Biochemist: A binder that meets a protein surface of mixed oily, polar and charged groups has to cover the first kind without stripping water from the others for nothing. How does that play out for an antibody Fv against the high-potential iron-sulfur protein from Bdellovibrionales?

The target sequence is: MNRRSFFQTALTAVGALTVFSALPALAERRRGGGGAAAAPKLVNPSDSTAKAVSYVHDIKNIKDAKLQTDRAGVKFKDQHCDKCIFYVKAQEATVEGKKAAPCQMPFAKDKFVAAQGWCSTWAKK

The starting design is: VH: EVQLVQSGAEVKKPGSSVKVSCKASGGTSRRYGVSWVRQAPGQGLEWMGGIYPIFDSINYAQKFQGRVTITADESTSTAYMELSSLRSEDTAVYYCARIDIEKFAVDSWGQGTLVTVSS VL: NFMLTQPHSVSESPGKTVTISCTRSSGSIEDYPVYWYQQRPGSAPTTVIYRNSKRLSGVPDRFSGSIDSSSNSASLTISGLKTEDEADYYCQSSDTFYTDMVFGGGTKLTVL

Predicted starting complex, target first:
């Protein structure tokens, strides 16, 4: 068995090379496809996975003083989702009346998080 | 310090299944996930999927969707990966990798489990 | 979906500096954190760099990671090369969830 090293498998995704799109900052990345894209939706804060990380659409809705701690030198009040390393700024759009984007945390699967929101796994960009 | 200890090497016939285990020797919690990564002889790393309890999430790489099943038993601190309908190209070393959600990163890797598929 | 492209091999002499590149085919490198893994021959991978530039505990400070938005690439830089740095190096990133790994093809580093 030889796990050492050398490989030649990096070239398998050739099909993506033919598609160039000029994406506006608020555009969905699947534009131009055959089917109509579903409108994006916000994470529901009442979902069990969202509650597990204390997700809220607006950081001002966090009432538990034990959660309201400074992190990585950032004052709690400034720890918005849009300052988090996992917030996908390039896909930011208005969703259900709020500025929002996808989040790379799995609780946000298929949903957007509000830019002014917060969760307990917030990490400085 | 945690160690991820995987089950031993296996020799399998085409068309069969293999189930590899990965035990966290220092225990685990819902804040840790487990990803499964394989490496065929002389090839690179290839992600197969992972299980992330705090998110109630199991994700599979598209290539393995339908053939791979990932589970975990929190009471034994053990994750499992089962790959079915084995072929000779599934011969590889299979690694588990623990994701620490405080670092948002893999913080430890198992020693690897060689699975050989031959007639 | 996307690819990460690495050079197949790089080599450099002990004591020198090497940089291994990792180019992302779509989506901005700034939006998708990059990770680096070292794999010595016959061993499991180990994590070197997480979230673009942070070293995992126990990794020497001569290892550093960076990203460059203009080339849409990440780099692993190893200064003061030692013979024990001879290994395969993989970059990794994601697009939907940080847990859904896409690996580069890997780079064999030879220390001459």
């Amino acid at each position: 068995m030889n796990r050492r090293s050398f490989f030649q498998t990096a070239l398998t995704a050739v099909g993506a090379l033919t598609v160039f799109s000029a994406l506006p900052a608020l555009a969905e990345r699947r534009r131009g496809g055959g089917g109509a894209a579903a409108a994006p939706k916000l994470v529901n804060p009442s979902d069990s996975t969202a509650k597990a990380v204390s997700y809220v659409h607006d950081i001002k809705n966090i009432k538990d003083a034990k959660l309201q701690t400074d992190r990585a030198g950032v004052k709690f009040k400034d720890q918005h989702c849009d300052k988090c390393i996992f917030y996908v700024k390039a896909q930011e759009a208005t969703v259900e009346g709020k500025k929002a984007a996808p989040c790379q945390m799995p609780f946000a699967k298929d949903k957007f998080v509000a830019a002014q929101g917060w969760c307990s796994t917030w990490a400085k960009k | 310090e945690v160690q991820l200890v995987q089950s031993g090497a296996e020799v399998k016939k085409p068309g069969s299944s293999v189930k590899v285990s990965c035990k966290a020797s220092g225990g685990t919690s819902r804040r840790y996930g487990v990803s499964w990564v394989r490496q065929a002889p002389g090839q690179g790393l290839e992600w197969m999927g992972g299980i992330y309890p705090i998110f109630d999430s199991i994700n599979y790489a598209q290539k393995f969707q339908g053939r791979v099943t990932i589970t975990a038993d929190e009471s034994t601190s053990t994750a499992y990966m089962e790959l079915s309908s084995l072929r000779s190209e599934d011969t590889a070393v299979y690694y588990c990798a623990r994701i620490d959600i405080e670092k948002f990163a893999v913080d430890s890797w198992g020693q690897g489990t060689l699975v050989t598929v031959s007639s | 979906n996307f690819m990460l492209t690495q050079p197949h091999s790089v080599s450099e002499s002990p004591g020198k500096t090497v940089t291994i590149s990792c180019t992302r085919s779509s989506g901005s490198i700034e939006d998708y954190p990059v990770y680096w893994y070292q794999q010595r021959p016959g061993s499991a991978p180990t994590t070197v760099i997480y979230r673009n530039s942070k070293r995992l505990s126990g990794v020497p400070d001569r290892f550093s990671g960076s990203i460059d938005s203009s080339s849409n690439s990440a780099s692993l830089t190893i200064s003061g090369l030692k013979t024990e740095d001879e290994a395969d190096y993989y970059c990794q990133s994601s697009d939907t969830f940080y847990t859904d790994m896409v690996f580069g093809g890997g780079t064999k580093l030879t220390v001459l």

Structural biologist: The structures and the changes in binding all come from computation, with nothing measured in the lab. Each step is compared with the incumbent, the best design so far. I call binder residues heavy or light, and number each chain sequentially.

Biochemist: What happens with light Phe97Val, in CDR-L3?

Structural biologist: Predicted binding is weaker, so the starting design stays. The phenylalanine lies against target Met105, Pro106 and Lys109, all in a loop. With valine there is no reliable placement of the binder. The short side chain may fail to span that surface.

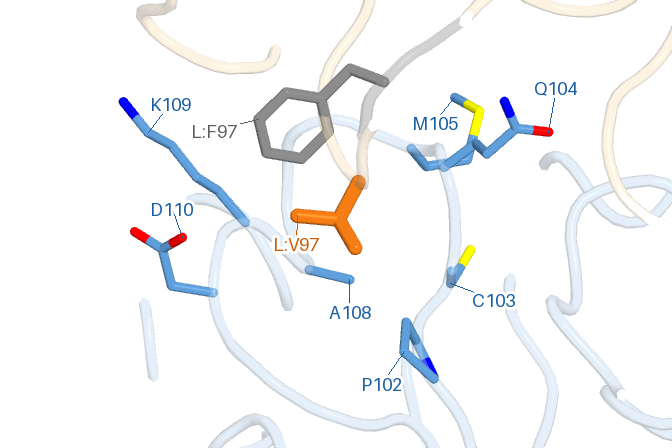
Light Phe97Val is shown with the old side chain in gray, the new one in orange and target residues, including Met105 and Lys109, in blue. Each close-up shows one of several predicted models, with close polar atoms joined by dashes; the description keeps to bonds found in a majority of the models.

Biochemist: And heavy Phe55Ser, in CDR-H2?

Structural biologist: Predicted affinity is far lower. The ring rests on target Met105 and Pro106, and the serine variant has no dependable pose. I infer that a small polar group leaves those nonpolar side chains poorly covered.

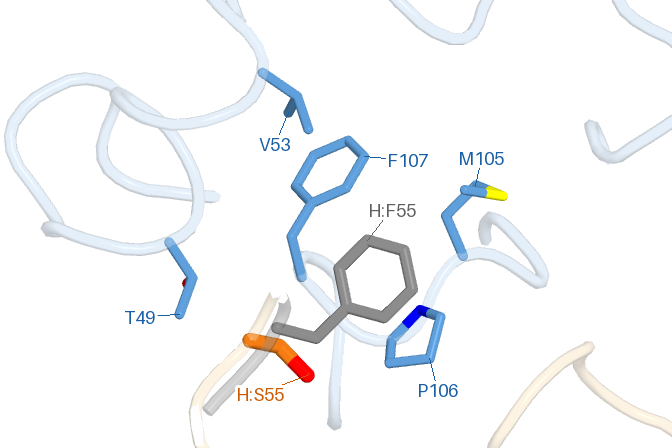
Heavy Phe55Ser is overlaid on the earlier design's pose, beside target Met105 and Pro106.

Biochemist: What about heavy Phe55Leu?

Structural biologist: That also gives much weaker predicted binding, with no trustworthy arrangement to inspect. Leucine is oily, so hydrophobicity alone seems insufficient. A flat aromatic face may suit target Met105 and Pro106 better than a branched chain.

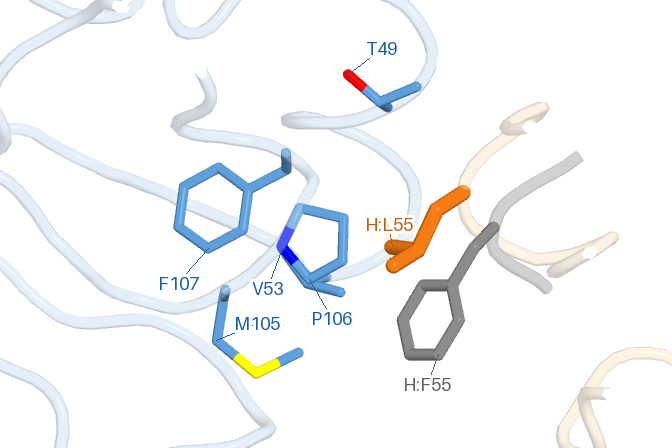
Heavy Phe55Leu appears with target Thr49, Val53, Met105, Pro106 and Phe107.

Biochemist: How does heavy Phe55Trp fare?

Structural biologist: It has far lower predicted affinity, and its placement is uncertain too. Tryptophan offers target Met105 and Pro106 an aromatic face, but a larger one, so size and shape probably matter as well. Heavy Phe55 stays.

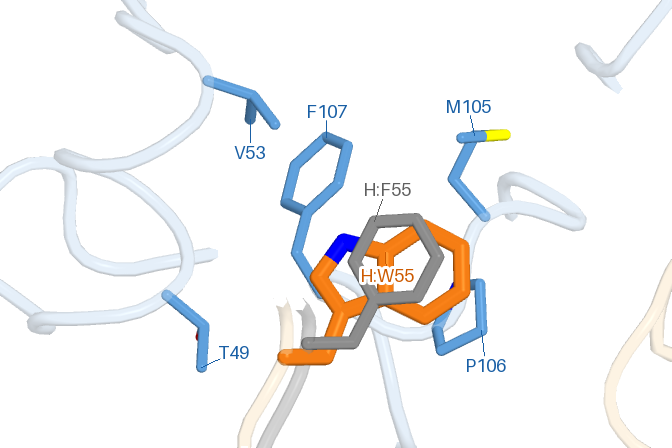
Heavy Phe55Trp is superimposed on the earlier design's pose, near target Val53, Met105 and Pro106.

Biochemist: What does light Tyr32Phe do in CDR-L1?

Structural biologist: Predicted binding is about the same. Either ring lies against target Gln104, although the pose shifts. The hydroxyl appears to add little in this setting, and the incumbent keeps its tyrosine.

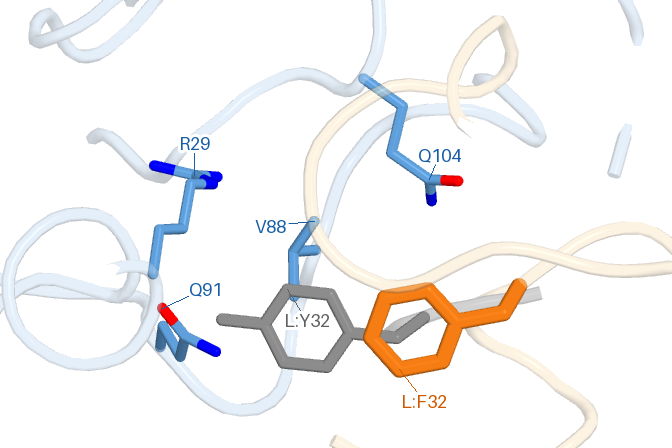
Light Tyr32Phe is drawn with target Arg29, Val88, Gln91 and Gln104.

Biochemist: And heavy Ile54Leu, in CDR-H2?

Structural biologist: Predicted binding is stronger, and this becomes the incumbent. Isoleucine only grazes target Ala52, in a helix, whereas leucine settles against it. Moving the branch one carbon outward may help it meet the alanine's methyl group. The binder also shifts, and light Asp31 gains a salt bridge to target Lys125, so the benefit need not be wholly local.

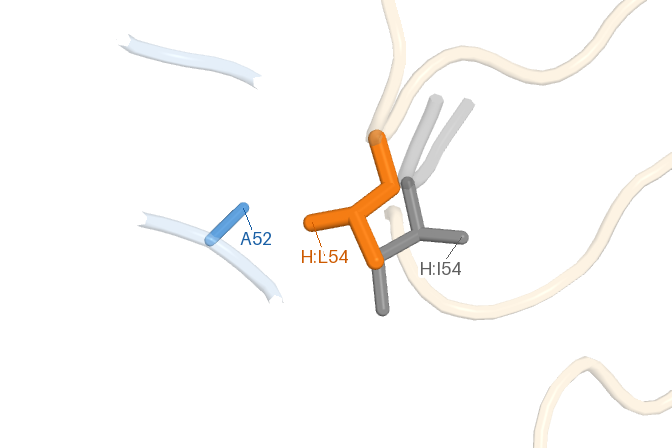
Heavy Ile54Leu is shown beside target Ala52.

Biochemist: On that background, what comes of heavy Phe55Val?

Structural biologist: Much lower predicted affinity. In the incumbent the ring touches target Val53 in the helix and Met105, Pro106 and Phe107 in the loop, while valine yields no convincing complex. Since serine, leucine and tryptophan also fall short, I infer a close fit to phenylalanine's particular shape.

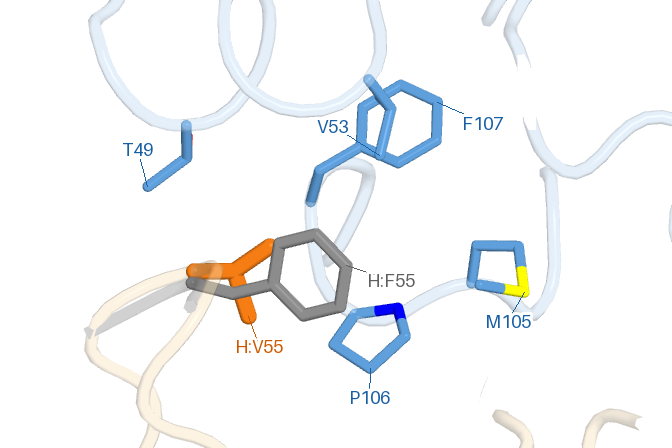
Heavy Phe55Val is laid onto the earlier design's pose, with target Val53, Met105, Pro106 and Phe107.

Biochemist: What about light Asp31Phe, in CDR-L1?

Structural biologist: The edit makes predicted binding far weaker, so aspartate stays. Its carboxylate pairs with target Lys125, which phenylalanine cannot do. The variant's position is unresolved, but losing that charge and putting a bulky oily ring beside a lysine could both be costly.

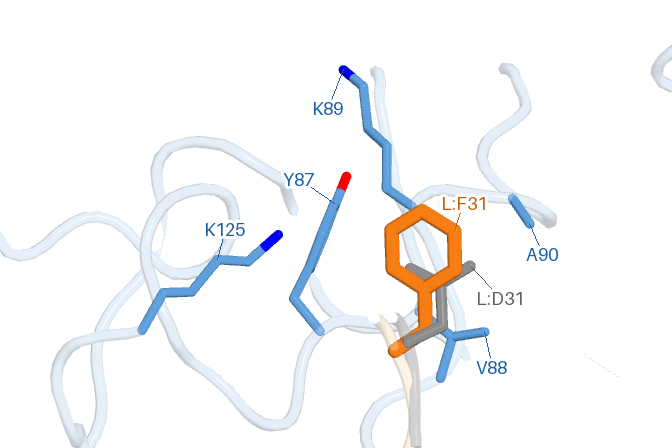
Light Asp31Phe appears with target Tyr87, Val88, Lys89, Ala90 and Lys125.

Biochemist: How does heavy Ile101Leu, in CDR-H3, turn out?

Structural biologist: Predicted affinity is far lower, and the edit is dropped. Isoleucine only brushes target Thr121, and the leucine variant cannot be placed reliably. So slight a contact does not explain the loss. Perhaps isoleucine supports the shape of its own loop.

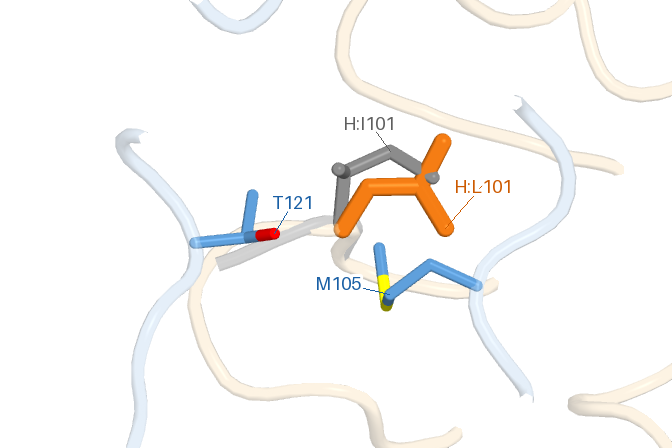
Heavy Ile101Leu is overlaid on the earlier design's pose, near target Met105 and Thr121.

Biochemist: And light Tyr35Leu, in CDR-L1?

Structural biologist: Here too predicted binding is much weaker, and the incumbent stands. Tyrosine makes a glancing contact with target Phe86. Leucine has no consistent contact with the target, and the pose moves. The lost touch hardly accounts for so large an effect, though the ring might brace neighbouring binder loops.

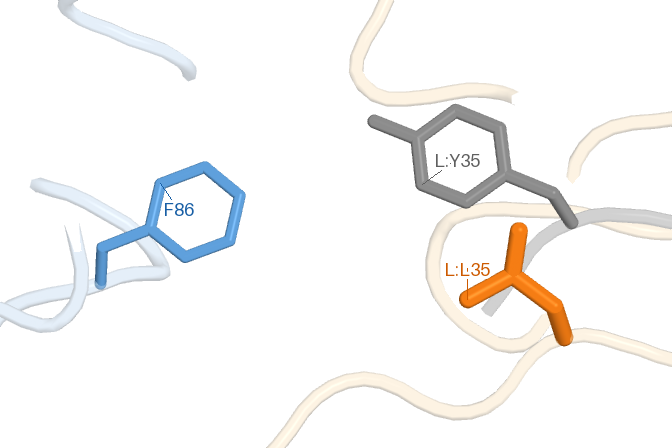
Light Tyr35Leu is drawn next to target Phe86.

Biochemist: What is the result of heavy Phe104Tyr, in CDR-H3?

Structural biologist: Higher predicted affinity, so it joins heavy Leu54 in the incumbent. The ring still lies on target Phe86 and Met105, and now also meets Thr121 and Ala123, with a hydrogen bond to the Thr121 backbone. Tyrosine plausibly suits a spot where oily surface borders exposed backbone.

The pose adjusts as well. Light Asp31 trades its salt bridge with target Lys125 for hydrogen bonds to the backbone of target Lys89 and Ala90, and light Tyr98 gains contact with target Pro106. Any of these could contribute.

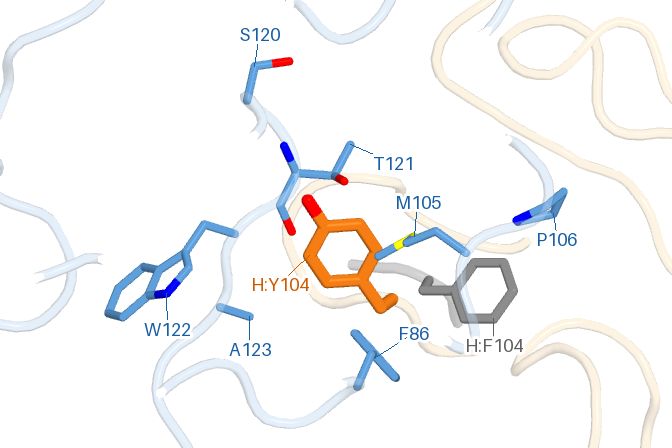
Heavy Phe104Tyr is shown among target residues including Phe86, Met105, Thr121 and Ala123.

Biochemist: What happens with light Tyr98Gly, in CDR-L3?

Structural biologist: Predicted binding is stronger, and the edit is carried forward. Tyrosine lies against target Phe86, Gln104, Met105 and Pro106, and shares a backbone-to-backbone hydrogen bond with Gln104. Glycine retains only a faint touch on Gln104.

However, the binder repositions. Heavy Tyr52 gains packing against target Pro106, heavy Leu54 against target Ala52, and heavy Phe55 against target Thr49. Meanwhile heavy Tyr104 loses its hydrogen bond and its contacts with target Thr121 and Ala123. My inference is that removing the side chain, or freeing the backbone, lets CDR-H2 seat more closely.

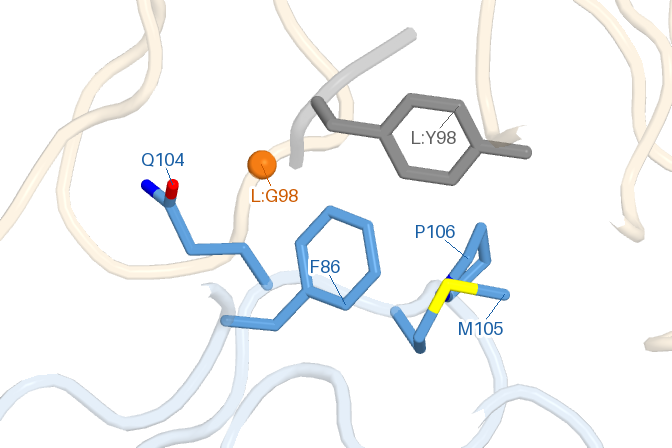
Light Tyr98Gly appears with target Phe86, Gln104, Met105 and Pro106.

Biochemist: And light Gly98Leu?

Structural biologist: This step gives far lower predicted affinity, so glycine stays. Where glycine skims target Gln104, leucine leaves no credible pose. It may obstruct the new seating or restrict the loop. Bulk alone cannot be the explanation, because the larger tyrosine is accommodated in earlier poses, perhaps through its ring contacts.

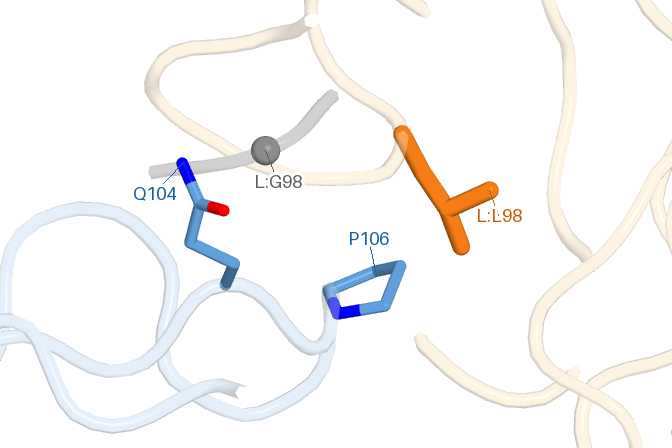
Light Gly98Leu is superimposed on the earlier design's pose, beside target Gln104 and Pro106.

Biochemist: What does heavy Asp56Ser do in CDR-H2?

Structural biologist: It leaves predicted binding essentially unchanged, and the incumbent is kept. Aspartate scarcely reaches target Thr49, and serine makes no lasting contact as the pose shifts. The charge seems to matter little at this edge of the interface.

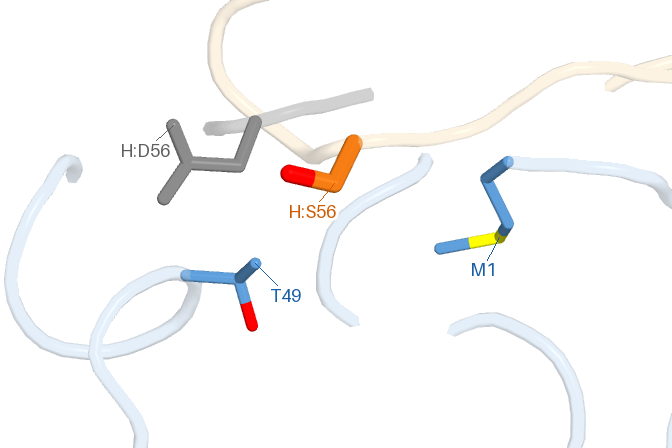
Heavy Asp56Ser is drawn with target Met1 and Thr49.

Biochemist: Which design comes out best overall?

Structural biologist: The one carrying heavy Ile54Leu, heavy Phe104Tyr and light Tyr98Gly. Its predicted binding is far stronger than that of the start, and its interface is modelled with confidence.

Its sequence is: VH: EVQLVQSGAEVKKPGSSVKVSCKASGGTSRRYGVSWVRQAPGQGLEWMGGIYPLFDSINYAQKFQGRVTITADESTSTAYMELSSLRSEDTAVYYCARIDIEKYAVDSWGQGTLVTVSS VL: NFMLTQPHSVSESPGKTVTISCTRSSGSIEDYPVYWYQQRPGSAPTTVIYRNSKRLSGVPDRFSGSIDSSSNSASLTISGLKTEDEADYYCQSSDTFGTDMVFGGGTKLTVL

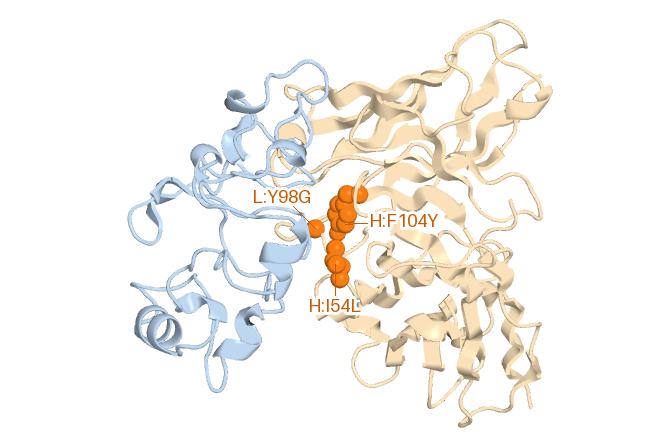
The whole final complex is shown with the target in pale blue, the binder in pale orange and the side chains that differ from the start as orange spheres.

Biochemist: So what does this target want from a binder?

Structural biologist: The predictions favor well-fitted aromatic rings over the nonpolar patch formed by target Phe86, Met105 and Pro106. At heavy 55 they favor phenylalanine, which spans that patch's edge and the helix bearing target Thr49 and Val53, with leucine at heavy 54 against target Ala52. At heavy 104 tyrosine is preferred to phenylalanine, though that comparison precedes the glycine edit and the hydrogen bond is absent from the final model. Light 97 does better as phenylalanine than as valine, and ends up against target Pro102, Lys109 and Asp110.

At the polar rim they favor aspartate at light 31, which in the final model reaches both target Lys125 and the backbone of target Lys89 and Ala90. Light 98 does best as glycine, so a residue with many contacts of its own can still be worth trimming. Light 32 and heavy 56 each tolerate the one alternative tried.

The predictions argue against reshaping heavy Phe55, putting an oily ring at light 31, or placing leucine at light 98. They also disfavor leucine in place of heavy Ile101 or light Tyr35, two residues that hardly touch the target yet matter greatly to predicted binding.